User: A tryptophan on a helix stands out at this site, next to strands that mix charged and nonpolar side chains. The target is a bacterial BolA family transcriptional regulator, and the binder is a nanobody, numbered sequentially along its chain.

Target: MTTAERIETILKERLHPAHLELRDESDRHKGHPGAASGGGHFNIFIVSAAFEGRSVLEQHRMVNEALRDLFGPDIHALALKTVPLSQWSSHSDAGPR

Starting nanobody: QVQLAESGGGLVQPGGSLRLSCSASGGLLILYDVGWYRQAPGKQRELVASIDRFPDGRTNYADSVKGRFTISRDNVEKRVYLEMNNLKPEDTAVYYCNAKQLSREYWGQGTQVTVSS

Here is the predicted structure of the unmutated complex.
């Protein structure tokens, strides 16, 4: 299982996202001449009802807590954009409703 | 129903600077891939700069503006900016903000930038 697949599995189980996008940015970070470090760099865009009524800081803490066991050997750096579901609902595929 | 509004256009001398701003009502720009496009009279609309919706905000620039223009987000002000430096007469155009999210796309009304002595 790749680190990206493990991240997706954990976040789906813990936070039940309505939308989840993950970008592995490990190759784009300067100062990494190949496999010098153990962990990767990940960017996450995640939408969840679990974020409702919480500050952005609290939302980020929820994600970090869910992934805490991956930090170090698997995740070196994590950048997050967390979105409460109510702010995401405008992109329905159903058209006018 | 996202509505986009541009501001910051105007008349400036060659070599001058302007800062364009895009804001949204009915939605949050932070959730969108955002681009600045421009259209000069008699020419097709062209992409100038874009910034995607990921946390690190990957950017793209037209070759004609690289090193002179900078796109950025301000999540506190909920705006996307285009900093335009070392402006040239060839930059004269109506500049449009564009926001895309999956199948949805929105355009602003445009703001005129004129670079003339």
């Amino acid at each position: 299982m790749t680190t990206a697949e493990r991240i997706e599995t954990i976040l789906k189980e813990r936070l039940h996202p309505a939308h989840l996008e993950l970008r592995d940015e490990s190759d784009r970070h300067k100062g990494h001449p190949g496999a010098a470090s153990g962990g990767g760099h990940f960017n996450i865009f995640i939408v969840s009802a679990a974020f409702e009524g919480r500050s952005v800081l609290e939302q980020h803490r929820m994600v970090n807590e869910a992934l805490r066991d991956l930090f170090g050997p698997d995740i070196h750096a994590l950048a997050l954009k967390t979105v409460p579901l109510s702010q995401w609902s405008s992109h329905s595929d159903a058209g006018p409703r | 129903q996202v509505q986009l509004a541009e501001s910051g256009g105007g008349l400036v001398q060659p070599g001058g600077s302007l800062r364009l701003s895009c804001s949204a009502s009915g939605g949050l720009l932070i959730l969108y891939d955002v681009g600045w496009y421009r259209q000069a009279p008699g020419k097709q609309r062209e992409l100038v700069a874009s910034i995607d919706r990921f946390p690190d905000g990957r950017t793209n620039y037209a070759d004609s503006v690289k090193g002179r223009f900078t796109i950025s987000r301000d999540n506190v002000e909920k705006r996307v900016y285009l900093e335009m430096n070392n402006l040239k007469p060839e930059d004269t155009a109506v500049y449009y903000c564009n926001a895309k999210q999956l199948s949805r796309e929105y355009w602003g009304q445009g703001t005129q930038v004129t670079v003339s002595s």

How do they meet?

Model: The structures and binding effects here are all computed, with no experimental measurement behind them. The binder's CDR2 lies against the target's strands, CDR1 touches the target's F45 and V83, and CDR3 reaches that tryptophan, W88. Each mutant is built on and compared with the incumbent, the best design so far.

User: What about L31P + F54L? The binder's L31 in CDR1 rests on target F45 and V83, and its F54 in CDR2 on target E21, L22, R23 and N43.

Model: Predicted binding is greatly reduced, and no reliable pose emerges. Proline may distort CDR1, and leucine may cover less of the strand than a flat ring.

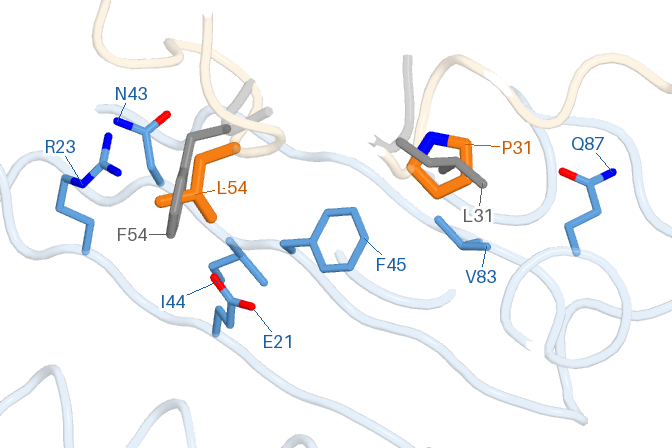
F54L and L31P near target E21, R23, F45 and V83, with old side chains gray, new ones orange and target residues blue. The close-ups each come from a single predicted structure, whose polar contacts are dashed; some don't hold up in repeat predictions, and the text doesn't count them.

User: And L28H + D56Y? L28 in CDR1 grazes target Q87, while D56 in CDR2 hydrogen-bonds to target N43, close to the like-charged E25.

Model: This ranks far lower, with no dependable placement on the target. Tyrosine could be too bulky beside N43, though the histidine may also contribute.

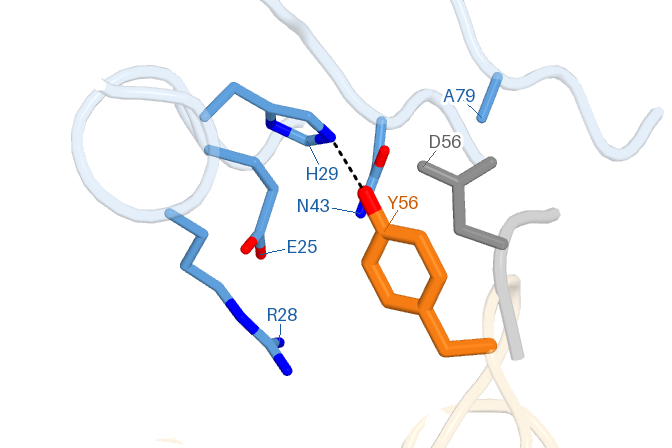
D56Y near target E25, H29 and N43.

User: R53K + F54T edits neighbors in CDR2. R53 forms a salt bridge with target E21, leans on F45 and makes a backbone hydrogen bond to K81; F54 covers the E21 to R23 stretch.

Model: Predicted affinity falls steeply, and the pose is uncertain. Lysine keeps the charge but lacks arginine's flat end, and threonine is much smaller than phenylalanine, so packing probably suffers.

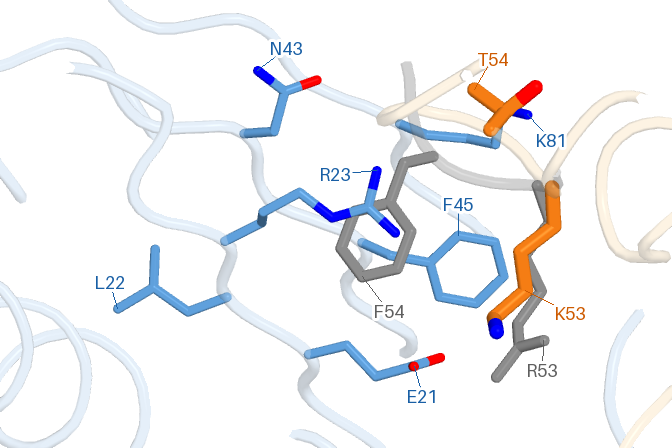
R53K and F54T laid onto the earlier pose, near target E21, R23 and F45.

User: R53I + P55D again replaces the partner of target E21, along with the CDR2 proline nestled against target N43, I44, A79, L80 and K81.

Model: It is far inferior by the score and has no credible pose. Isoleucine cannot form the salt bridge, and aspartate would bring a charge into a snug, partly nonpolar spot.

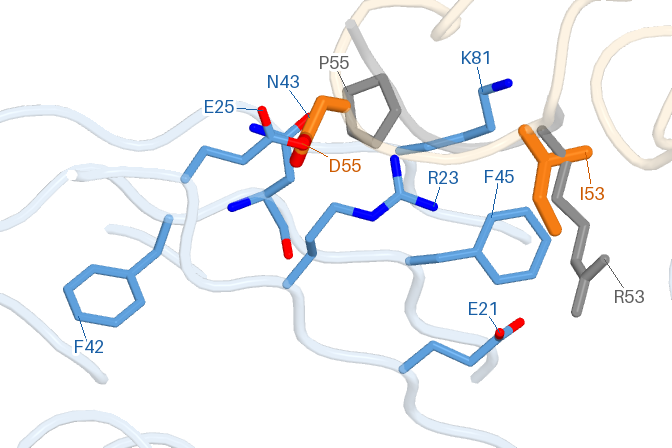
P55D and R53I laid onto the earlier pose, near target E21, N43 and K81.

User: How does L31D + P55Y fare, replacing the leucine on target F45 and V83 and that same proline?

Model: It ranks lower. D31 touches target F45 and W88 and hydrogen-bonds to S89, but Y55 keeps only K81. The binder's F54 gains target I44, while its D56 loses its packing and backbone hydrogen bond with N43. The large ring seems to dislodge the loop from the proline's niche.

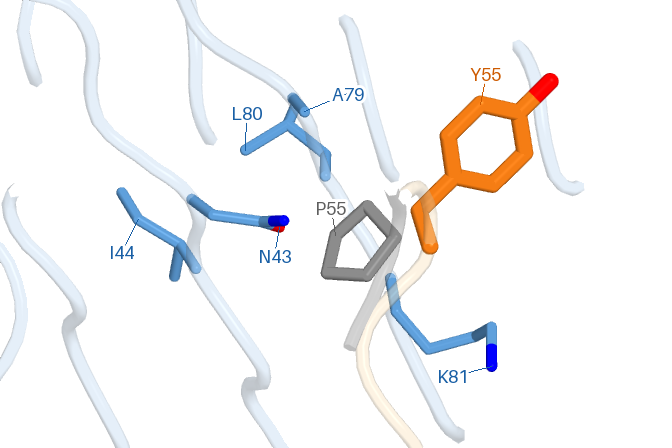
P55Y near target N43, I44, A79, L80 and K81.

User: Consider D52R + F54W. D52 in CDR2 forms a salt bridge with target R23, which F54 also touches.

Model: The pair is predicted to be severely damaging, leaving no trustworthy pose. The charge reversal would set arginine against arginine, and tryptophan may crowd the strand.

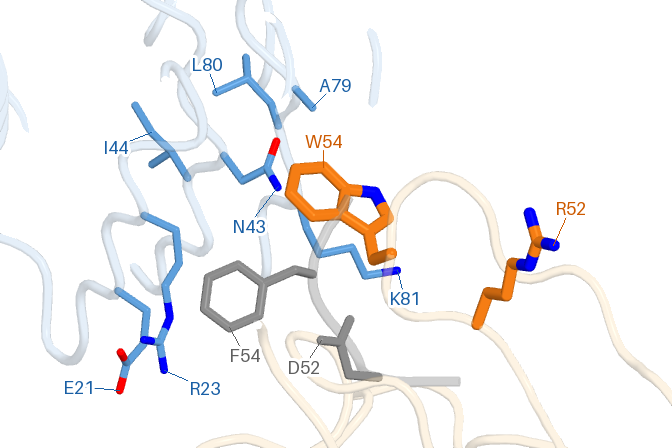
F54W and D52R near target E21, R23 and N43.

User: F54D + P55L changes the ring and the proline that flank target N43. What happens?

Model: Predicted binding is sharply reduced, and the complex is poorly defined. Aspartate would put a negative charge near target E21, while leucine lacks the backbone constraint that may shape this turn.

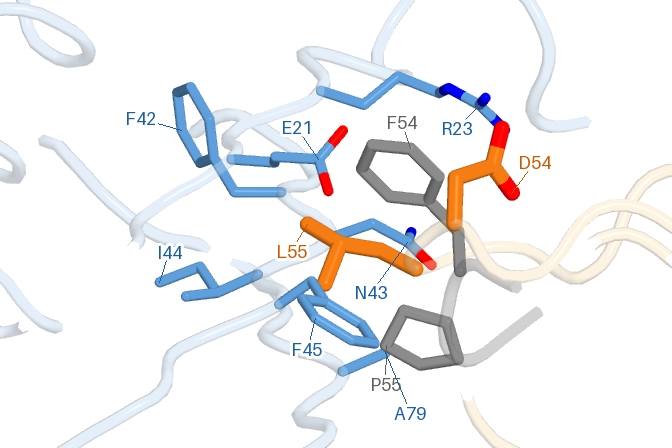
P55L and F54D laid onto the earlier pose, near target E21, R23, N43 and I44.

User: L31F + R53F puts aromatic rings at two positions that touch target F45.

Model: The mutant ranks much lower, without a convincing pose. Any benefit from ring stacking is apparently outweighed, perhaps by crowding or by removing the charge that pairs with target E21.

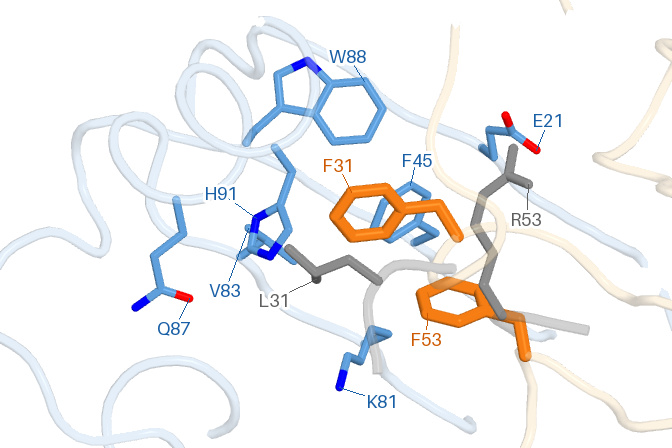
L31F and R53F near target E21, F45, V83 and W88.

User: What of L31A + D52E, which shortens the side chain on target F45 and V83 and lengthens the one paired with R23?

Model: Predicted affinity falls a long way, and no pose is well supported. Alanine offers little nonpolar surface, and glutamate may hold the same charge at an awkward distance.

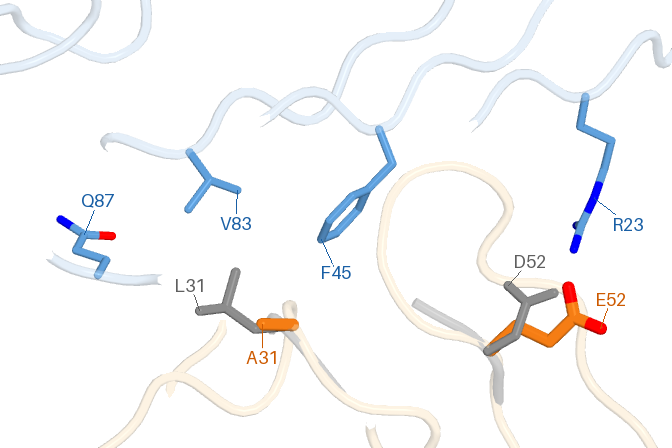
L31A and D52E laid onto the earlier pose, near target R23, F45 and V83.

User: In L28F + D52N, the old leucine just brushes target Q87 and the old aspartate pairs with R23.

Model: This is far inferior by the score, with an unresolved pose. Asparagine keeps the shape but drops the charge. With arginine and glutamate also faring poorly here, position 52 seems to need a short acid, although each came with another edit.

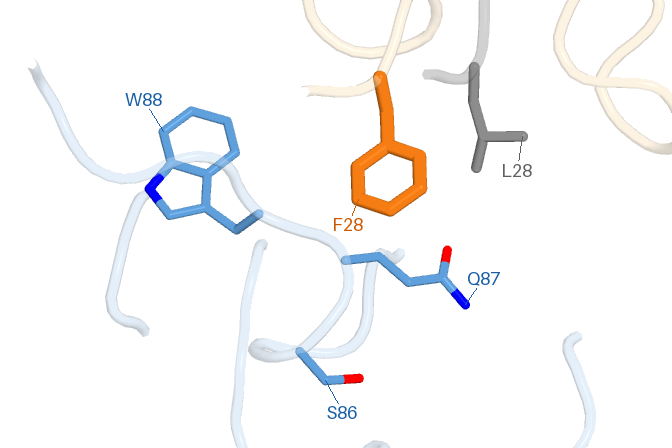
L28F near target S86, Q87 and W88.

User: And L31I + D56N? The leucine lies on target F45 and V83, and the aspartate hydrogen-bonds to N43 near E25.

Model: Predicted binding is improved, and this becomes the incumbent. I31 keeps both partners and adds target W88. N56 only skims target N43 and A79, giving up the hydrogen bonds. Better nonpolar fit or relief of repulsion from E25 could account for the gain; the two cannot be separated.

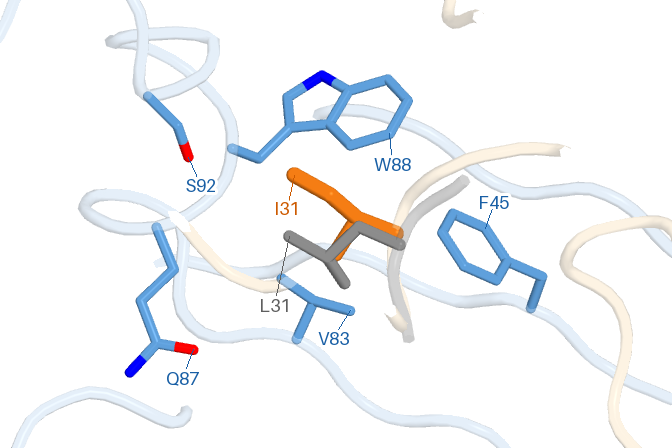
L31I near target F45, V83 and W88.

User: What does G27D + L102S do? In this incumbent, neither G27 in CDR1 nor L102 in CDR3 has a lasting contact with the target.

Model: It ranks lower. D27 hydrogen-bonds to target Q87 and the binder's L28 gains H91, while S102 makes no stable contact. These contacts do not explain the drop; the loop may depend on glycine's flexibility.

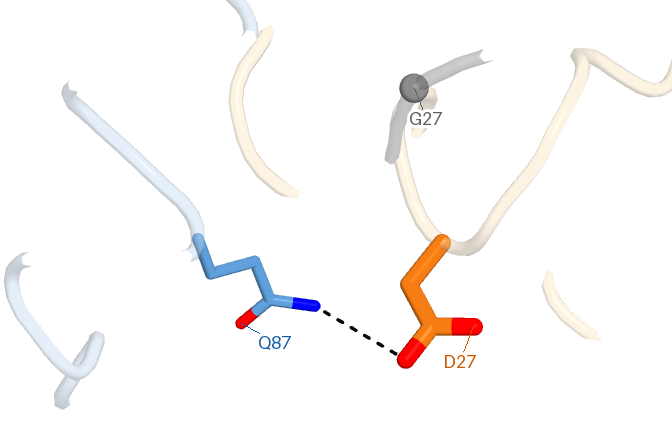
G27D near target Q87, with the old binder laid onto the new pose.

User: In F54W + R104T, the phenylalanine spans target E21 to R23 and N43, and R104 in CDR3 lightly touches target H91 and D93.

Model: These edits are predicted to be highly damaging, and the pose is unreliable. Mutants with smaller, charged or larger residues at 54 have all ranked far lower, suggesting a close fit for phenylalanine. Losing the positive charge near D93 could matter too.

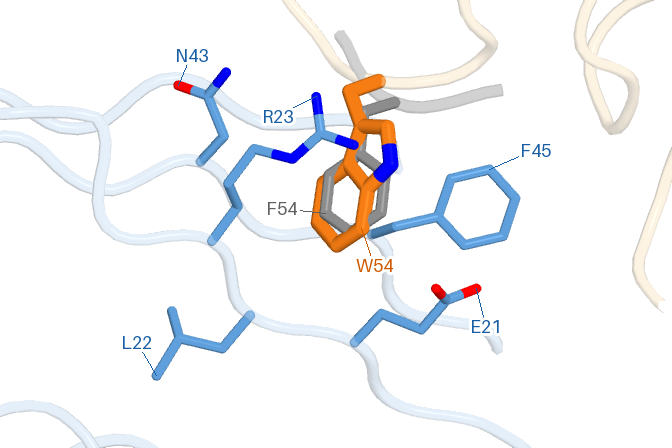
F54W near target E21, L22, R23, N43 and F45.

User: How about I31M + R58Q? I31 touches target F45, V83 and W88. R58 in CDR2 forms a salt bridge with target E25 and lies against the like-charged R23.

Model: Predicted affinity falls sharply, with no firm pose. Glutamine would relieve the repulsion but sacrifice the salt bridge, and flexible methionine may fit less well than isoleucine.

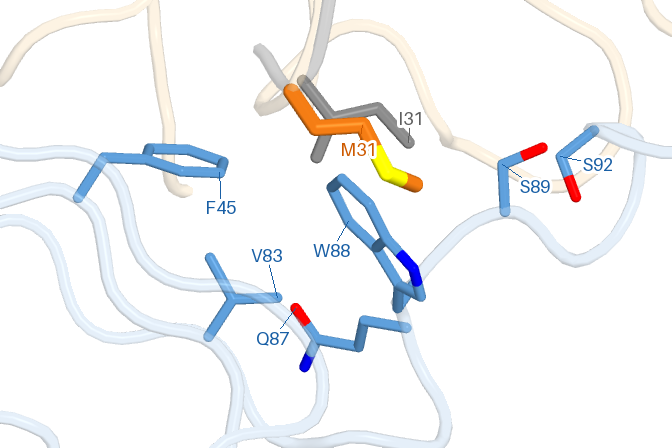
I31M near target F45, V83 and W88.

User: Take I30H + L102F. I30 in CDR1 hydrogen-bonds to target K81 through the backbone, and L102 has no persistent partner.

Model: This is superior by the score, so both edits carry forward. H30 preserves the backbone bond, and F102 settles against target H19 and W88, while the binder's I31 loses W88. An aromatic side chain meeting two target rings is a plausible cause, though it is not tested alone.

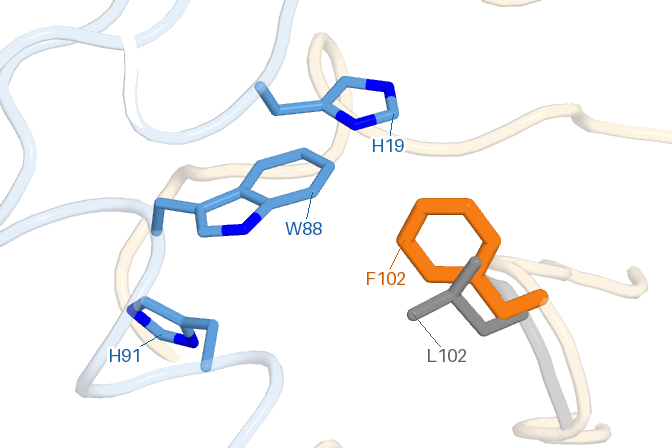
L102F near target H19, W88 and H91.

User: And N56E + S103R? N56 has only glancing contact with target N43 and A79, and S103 in CDR3 has no regular contact.

Model: The pair is predicted to be advantageous and becomes the incumbent. E56 hydrogen-bonds to target H29 and H41, packs against H41 and A79, and restores the backbone bond to N43. R103 finds no stable partner. Glutamate's length probably lets it reach histidines that aspartate and asparagine miss, so charge alone seems a poor guide here. An indirect effect of R103 remains possible.

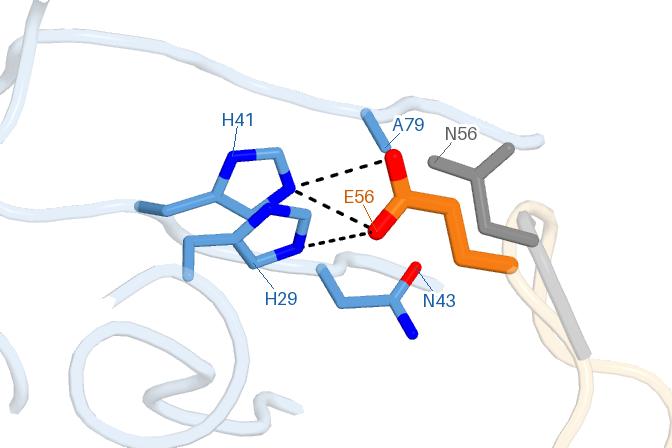
N56E near target H29, H41, N43 and A79.

User: Which design is best overall?

Model: That one, carrying I30H + L31I + D56E + L102F + S103R. It ranks far higher than the start, and its predicted interface is confident.

Final nanobody: QVQLAESGGGLVQPGGSLRLSCSASGGLLHIYDVGWYRQAPGKQRELVASIDRFPEGRTNYADSVKGRFTISRDNVEKRVYLEMNNLKPEDTAVYYCNAKQFRREYWGQGTQVTVSS

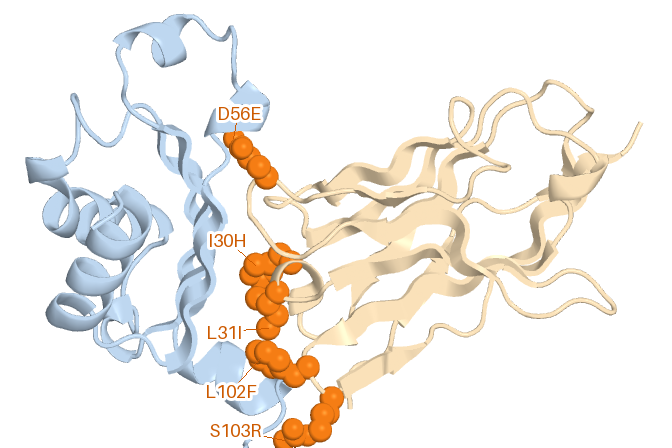
The whole final complex, with the target pale blue, the binder pale orange and side chains that differ from the start as orange spheres.

User: So what does this target want from a binder?

Model: The predictions favor a closely fitted CDR2 on the target's strands. The binder's D52, R53 and R58 supply opposite charges for target R23, E21 and E25, respectively. Its F54 lays a ring across target E21 to R23, its compact P55 fits between target N43 and K81, and a long acid at 56 reaches target H29 and H41.

Around that core, they favor a branched nonpolar residue at 31 against target V83, a backbone hydrogen bond from 30 to target K81, and an aromatic residue at 102 against target H19 and W88.

They disfavor replacing binder positions 52 to 55, even conservatively, as well as a bulky ring at 56, loss of the charge at 58, and polar additions that come at the expense of packing. Since every mutant pairs two edits, each preference for a single position remains an inference.